# Mutating a minibinder against a bacterial carrier domain

A serine flanked by aspartate and leucine stood at the start of a helix in the target, a bacterial carrier domain-containing protein. In carrier domains, the serine of this motif typically bears the phosphopantetheine arm.

Target sequence: MTTNDWTRAQLVECVLESVRQLLAVGADFNPQSDLVAAGLDSLAVTQLMLAIEERTGIWVDESRLTPDNLRSAETLAACVYEQLADG

Starting minibinder, 68 residues: SSDDDEAFLRRMLERPDEHERLLDQMLAELEASGGGPEVEAARRKVIRIRDRQRRILRNIMESWLRKR

Computed backbone of the complex, before any changes:
Amino acid sequence: MTTNDWTRAQLVECVLESVRQLLAVGADFNPQSDLVAAGLDSLAVTQLMLAIEERTGIWVDESRLTPDNLRSAETLAACVYEQLADG
Amino acid sequence: SSDDDEAFLRRMLERPDEHERLLDQMLAELEASGGGPEVEAARRKVIRIRDRQRRILRNIMESWLRKR
Repeated sequence: MTTNDWTRAQLVECVLESVRQLLAVGADFNPQSDLVAAGLDSLAVTQLMLAIEERTGIWVDESRLTPDNLRSAETLAACVYEQLADG
Repeated sequence: SSDDDEAFLRRMLERPDEHERLLDQMLAELEASGGGPEVEAARRKVIRIRDRQRRILRNIMESWLRKR
């Protein structure tokens, strides 16, 4: 199977794991948790995008990096999934 | 909400010059370390991070101004 077999749930797990490595979040941090409240900043966004590219091969278009898409691991994973499906 | 959008912008625009200085310092340290495939790979990665951060910040600012 190809790398394009990523499901939305798998992307949520990928993003969540990357967030846990970049931010000091506890065990109760979940896919709906607010990333900005957890400490997401411009450098962390950059590092997160690089981690996603390394894991999935997907170069997330910077125009999709809006406040709504970056709110949580769930919304970011949906953004990645939609870009993968489009492309 | 607009309050959530403002918090997002505040976080993204906080200390971008400090982050850029850190990345530039890392590049200077790598150049001082001499050559080799591991050093060059690390240098390329830091350059990619810096360039990406600049594009991300530009896009965030332009998107927010367009919404206003």

Every structure and outcome here was computed rather than measured, with binding judged by scoring the interfaces of predicted complexes. Each variant was made from the best design so far, called the template, and compared with it. Mutations always refer to the binder.

## Arg11Ala

The starting design could not be placed reliably on the target, so Arg11, in the binder's first helix, had no assignable contacts. Shortening it to alanine left predicted affinity about the same. Ala11 only grazed the target's Val36, Leu40, Asp41 and Ser42, and the starting design remained the template.

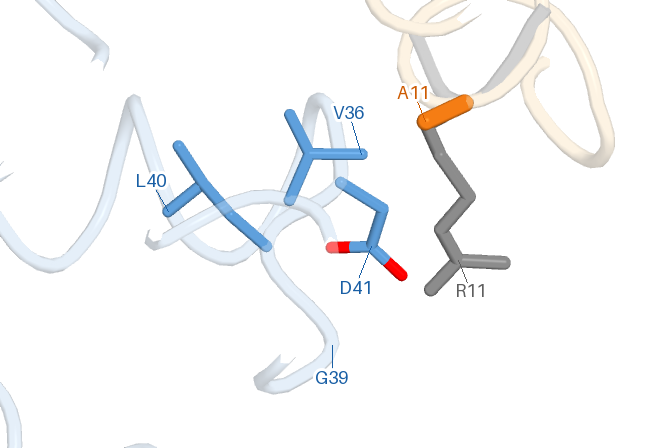
Arg11Ala, with the old side chain in gray, the new one in orange, and target Val36, Gly39, Leu40 and Asp41 in blue. Each close-up shows one of several predicted models, with close polar atoms joined by dashes; a bond that most other predictions lack is treated as absent in the text.

## Asp4Glu

Asp4, also in the first helix and without defined partners, was lengthened by one methylene group. The variant scored level with the template and was set aside. Glu4 rested against target Arg71, a contact that apparently added little.

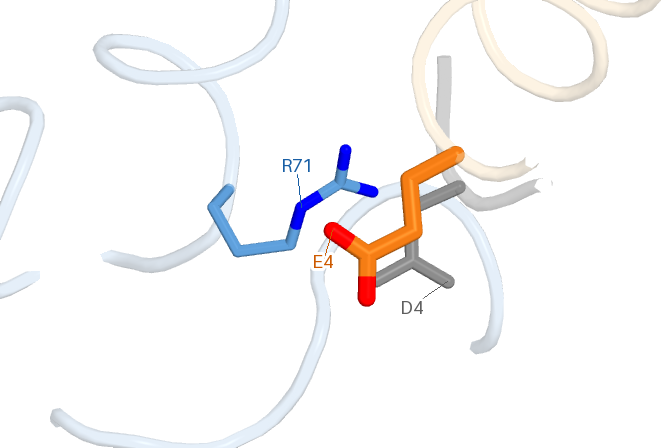
Asp4Glu beside target Arg71.

## Gln53Arg

In the second helix, Gln53, likewise without a dependable position on the target, became a longer, positively charged arginine. Predicted affinity was higher, and this variant became the template.

Arg53 hydrogen-bonded to target Ser42 and packed against Ser42, Leu43 and Thr46. Arginine combines a hydrocarbon stem with a polar tip, which probably suited this mixed patch of hydroxyl and nonpolar groups.

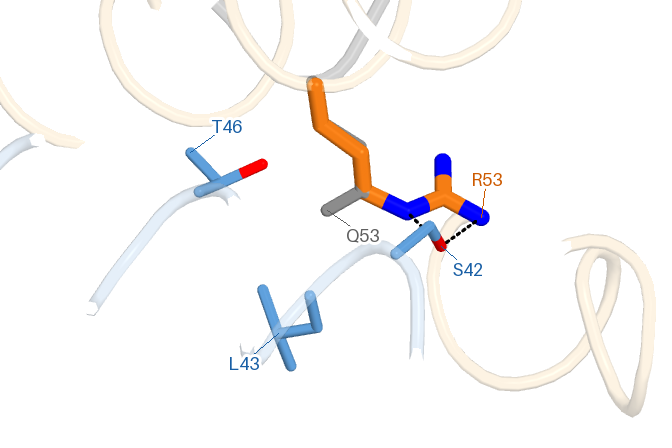
Gln53Arg with target Ser42, Leu43 and Thr46.

## Arg11Trp/Arg53Glu

Arg11, now lying against target Val36, became tryptophan, while glutamate replaced Arg53 at the target's Ser42, Leu43 and Thr46. The pair came out far behind in the prediction and was dropped.

No trustworthy arrangement of the complex remained. Glutamate may have lost the packing of arginine while bringing negative charge near target Asp41, but the bulky tryptophan could also have been responsible.

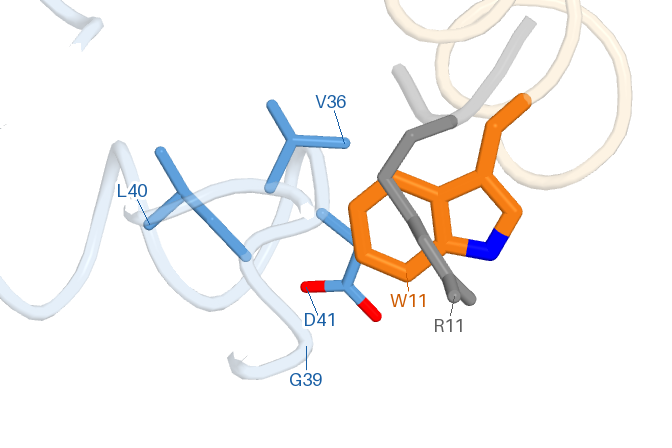
Arg11Trp with target Val36, Gly39, Leu40 and Asp41.

## Arg53Phe

Arg53, with its packing and its hydrogen bond to target Ser42, was exchanged for an aromatic ring. The change was computed to be roughly neutral, so arginine stayed.

Phe53 covered the same three target residues without the hydrogen bond. Elsewhere, target Ser42 lost its bond to binder His19 and its contact with Leu57, but gained a backbone hydrogen bond involving binder Met12. The tie suggested that covering this patch mattered more than positive charge.

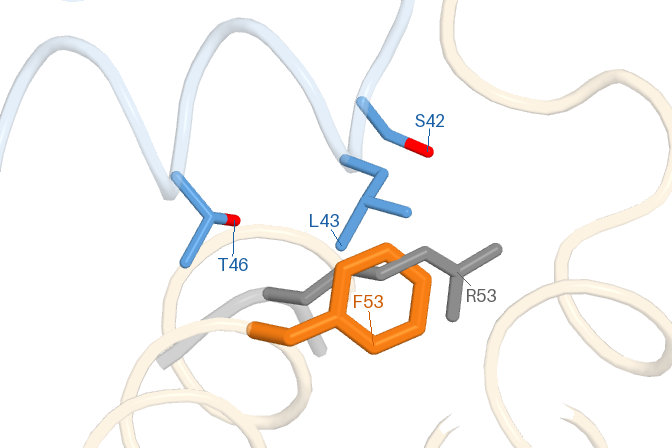
Arg53Phe against target Ser42, Leu43 and Thr46.

## Asn59Ser

The binder's Asn59, which leaned on target Glu62 from the second helix, was trimmed to serine. This variant scored above the template and replaced it.

Ser59 kept the contact and added a hydrogen bond to the backbone of Glu62, while binder Ile56 gained packing against target Trp59. The smaller side chain may have let the helix settle closer, with its hydroxyl within reach of the target's main chain.

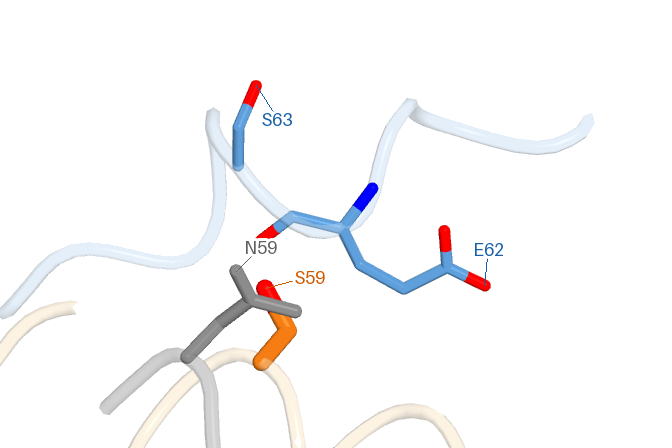
Asn59Ser near target Glu62 and Ser63.

## Phe8His/Arg48Lys/Ser59Lys

Three binder residues changed together: Phe8, which touched target Val36, Thr66, Pro67 and Leu70; Arg48, which lay on target Leu50; and Ser59, bonded to the target's backbone. Predicted affinity was much lower, and none of the mutations was kept.

His8 retained only Val36, and Lys59 touched target Glu62 without the hydrogen bond. Lys48 held on to Leu50 and added a salt bridge to target Glu53. The lost nonpolar packing and backbone bond plausibly outweighed that bridge, although the three effects could not be separated.

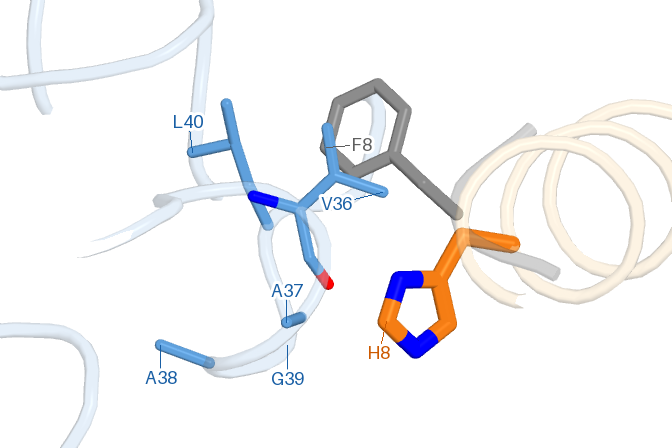
Phe8His near target Val36, Ala37 and Leu40, with the old binder superimposed on the new pose.

## Met12Phe/Ile49His

Met12 sat against target Leu40 and Asp41, while Ile49, on the second helix, skimmed target Leu43, Thr46, Gln47 and Leu50. Putting rings at both positions was computed to be strongly unfavorable, and the template stood.

The binder no longer had a well-defined placement. A rigid phenylalanine may have fitted poorly where methionine could bend, or histidine may have been too polar for its surroundings.

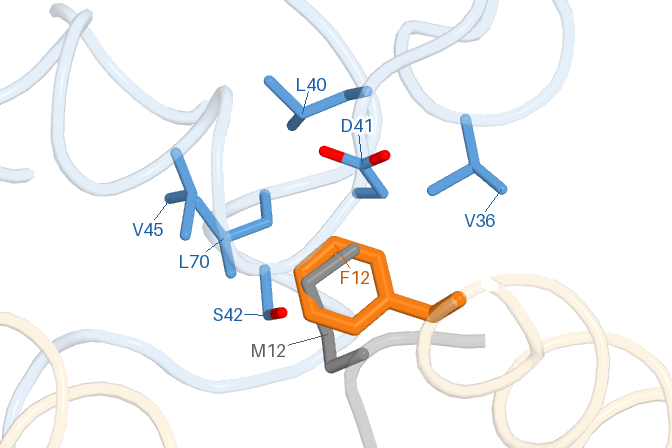
Met12Phe among target Val36, Leu40, Asp41, Ser42, Val45 and Leu70.

## His19Met

Methionine replaced His19, a first-helix residue that contacted target Asp41 and Leu43 and hydrogen-bonded to Ser42. The variant was inferior by the score and was discarded.

Met19 packed against target Leu43 and Thr46 with no hydrogen bond. The binder shifted, and its Phe8 left target Pro67 and Leu70 for Leu40 and Asp41. A polar group at position 19 probably helped to keep the first helix aligned.

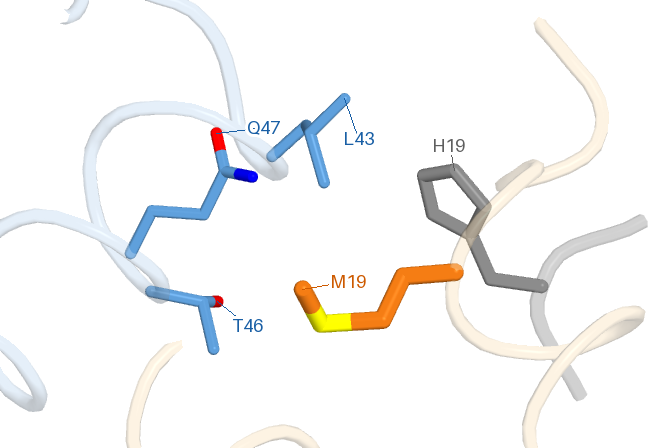
His19Met with target Leu43, Thr46 and Gln47, the old binder overlaid on the new pose.

## Arg52Phe

Arg52, in the second helix, lay across target Leu50 and Trp59 and formed a salt bridge with Glu53. With phenylalanine in its place, the design scored far below the template, so arginine was retained.

Phe52 contacted target Thr46, Met49, Trp59 and Glu62, but the salt bridge was gone and binder Ile56 lost touch with Trp59. Unlike position 53, this position seemed to need the charged tip as well as the packing.

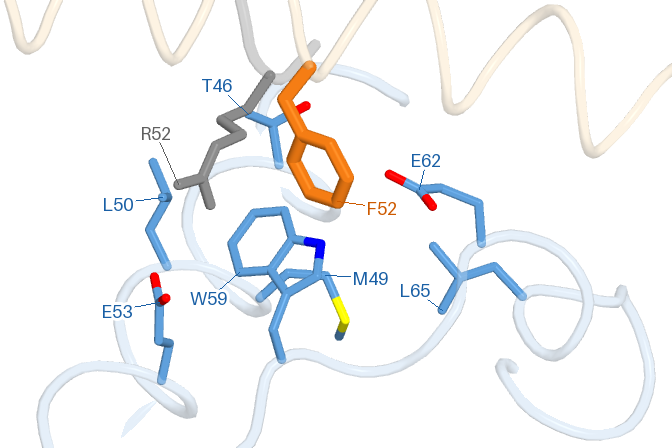
Arg52Phe amid target Thr46, Met49, Leu50, Glu53, Trp59 and Glu62.

## Ile49Glu

Ile49, still only brushing target Leu43, Thr46, Gln47 and Leu50, became glutamate. Predicted affinity fell sharply, and the mutation was rejected.

Glu49 touched only Leu50, and the binder moved, again pulling its Phe8 off target Pro67 and Leu70. Burying a carboxylate beside leucines costs hydration, which may explain why so lightly engaged a position mattered so much.

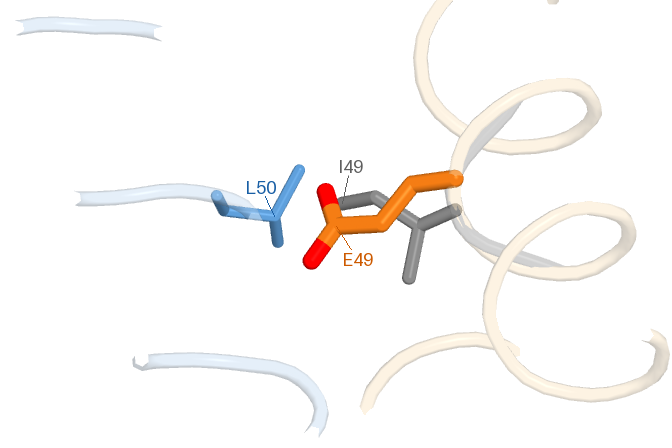
Ile49Glu beside target Leu50, with the old binder superimposed on the new pose.

## Arg11Met/Ile49Leu

Methionine replaced Arg11, then in contact with target Val36 and Asp41, and the loosely seated Ile49 became its isomer leucine. The prediction showed little difference, leaving the template unchanged.

Met11 touched target Val36 and Gly39, and Leu49 packed more fully against target Leu43, Thr46, Gln47 and Leu50. Either both changes were nearly neutral or their effects cancelled.

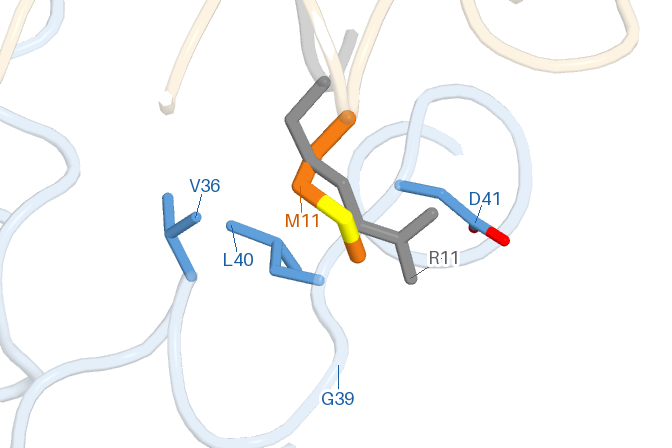
Arg11Met with target Val36, Gly39, Leu40 and Asp41.

## Lys45Tyr

Lys45, a second-helix residue with no lasting target contact, was changed to tyrosine. The variant came out ahead in the prediction and was carried forward.

Tyr45 itself only grazed target Gln47 and Leu50. One helical turn away, however, binder Ile49 now packed against target Thr46, Gln47 and Leu50. The benefit may have come from seating this neighbor, even though binder Phe8 lost target Val36 and binder Ile56 lost target Val45.

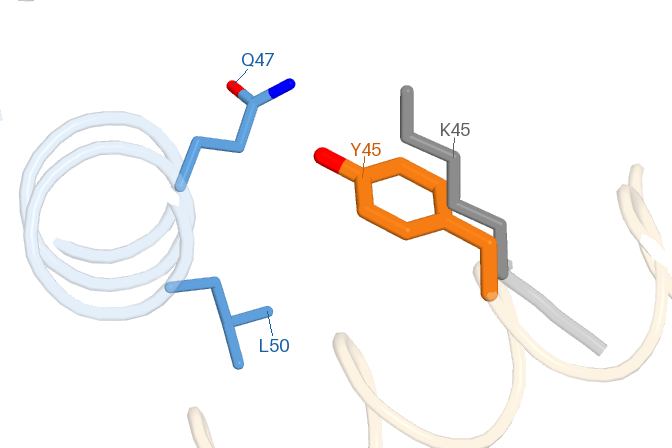
Lys45Tyr near target Gln47 and Leu50.

## Asp4Glu on the Tyr45 template

Asp4 by now formed a salt bridge with target Arg71, and it was again extended to glutamate. Predicted affinity hardly moved, so aspartate remained. Glu4 made the same bridge, suggesting that either acid could reach the flexible arginine.

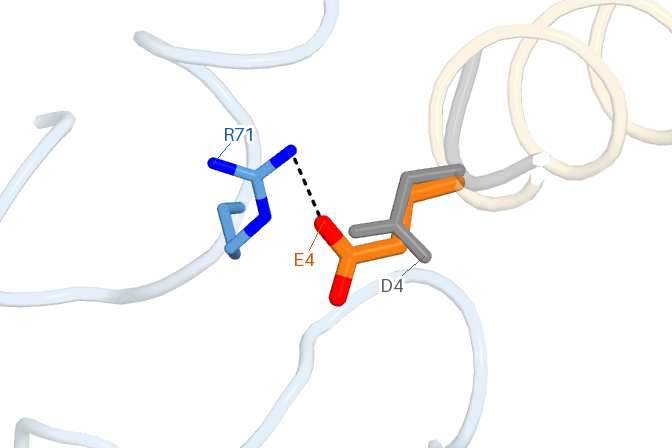
Asp4Glu facing target Arg71.

## Leu9Ile/Ser63Trp

Neither Leu9 in the binder's first helix nor Ser63 in its second had a persistent partner on the target. Changing them to isoleucine and tryptophan was computed to be favorable, and both entered the template.

Ile9 still made no regular contact, whereas Trp63 lay against target Thr66 and Pro67. Binder Ser59 also gained a hydrogen bond to the backbone of the target's own Ser63. Aromatic rings pack well against proline, making tryptophan the likelier contributor, but it was never tested alone.

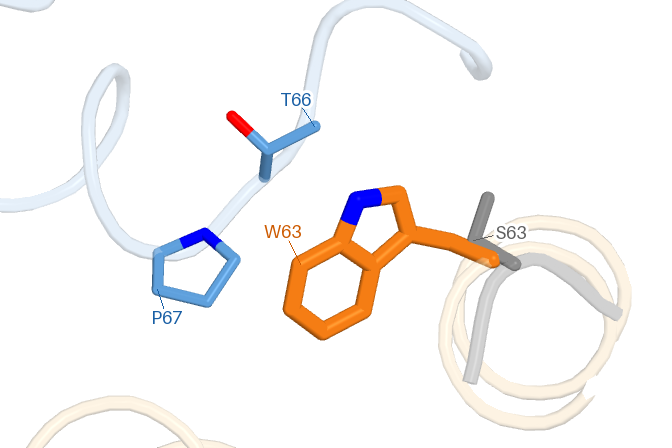
Ser63Trp with target Thr66 and Pro67.

## Asp4Glu/Arg15Pro

Glutamate again replaced Asp4, the partner of target Arg71, while proline replaced Arg15, which had no consistent target contact. The pair scored about even with the template and was not adopted.

Glu4 kept the salt bridge and added packing against Arg71, while Pro15 stayed out of contact. Binder Met12 gained target Ser42, and binder Leu23 and Arg53 lost target Leu43. Proline often disrupts helices, and the contacts did not explain why it was tolerated here.

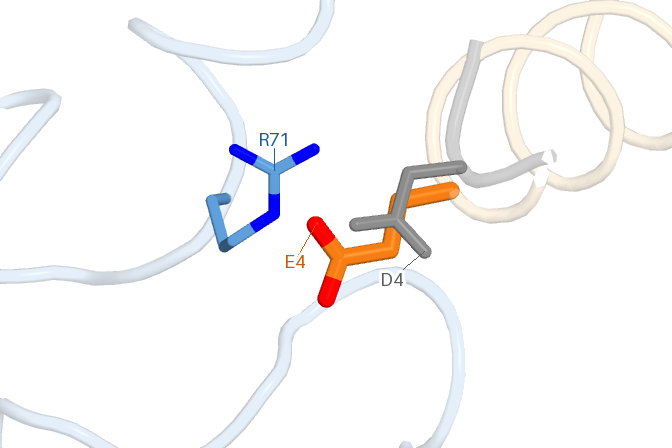
Asp4Glu next to target Arg71.

## Pro16Ala/His19Gln/Ile49Leu

This variant altered Pro16, which had no stable target contact; His19, which touched target Asp41 and Leu43 and bonded to Ser42; and Ile49, which rested on target Thr46, Gln47 and Leu50. It was superior by the score, and all three mutations were kept.

Gln19 hydrogen-bonded to target Asp41, Ser42 and the backbone of Leu43, and Leu49 added packing against Leu43. Ala16 remained off the interface. Binder Arg15 gained a salt bridge to target Asp41, and binder Tyr45 settled onto target Leu50.

Glutamine's amide can both donate and accept hydrogen bonds, which plausibly suited the start of this target helix. Removing proline may also have steadied the binder's helix, while Leu49 had earlier been part of a neutral pair. No variant isolated any of the three.

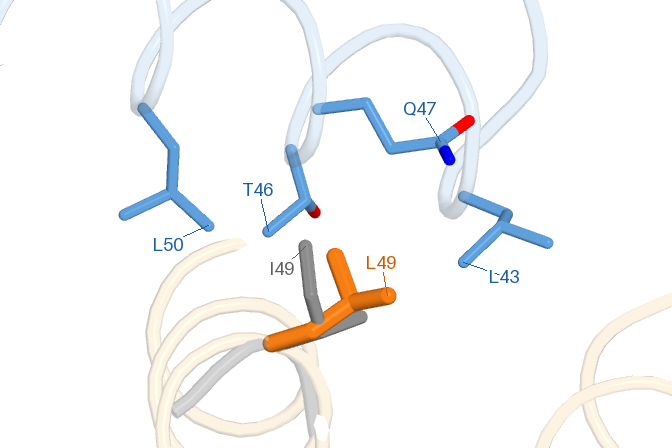
Ile49Leu against target Leu43, Thr46, Gln47 and Leu50.

## The resulting design

The best design carried Leu9Ile/Pro16Ala/His19Gln/Lys45Tyr/Ile49Leu/Gln53Arg/Asn59Ser/Ser63Trp. It scored far above the starting design, and its interface was predicted with confidence.

Final sequence: SSDDDEAFIRRMLERADEQERLLDQMLAELEASGGGPEVEAARRYVIRLRDRRRRILRSIMEWWLRKR

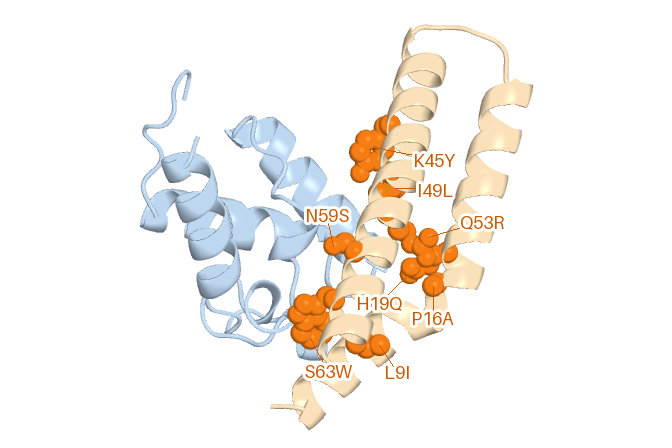
The whole final complex, with the target in pale blue, the binder in pale orange, and side chains that differ from the start as orange spheres.

## What the target wanted from a binder

Around the target's Asp41, Ser42 and Leu43, the predictions favored hydrogen bonding surrounded by packing. That meant a polar side chain at binder position 19, with glutamine in the best design, and a large one at position 53, where arginine and phenylalanine scored alike.

Along the target helix from Thr46 to Glu53, they favored an aliphatic residue at binder position 49, tyrosine at 45, and arginine at 52 to cover target Trp59 and pair with Glu53. From target Glu62 to Arg71, the preferred designs offered a small hydrogen-bonding serine at binder position 59, aromatic rings at 8 and 63 against target Pro67, and either acid at 4.

The predictions argued against glutamate at binder position 49, phenylalanine at 52 and methionine at 19, each unfavorable on its own. Glutamate at 53, histidine at 8 or 49, lysine at 59 and bulky rings at 11 or 12 also warranted caution, although they scored poorly only in combination with other mutations.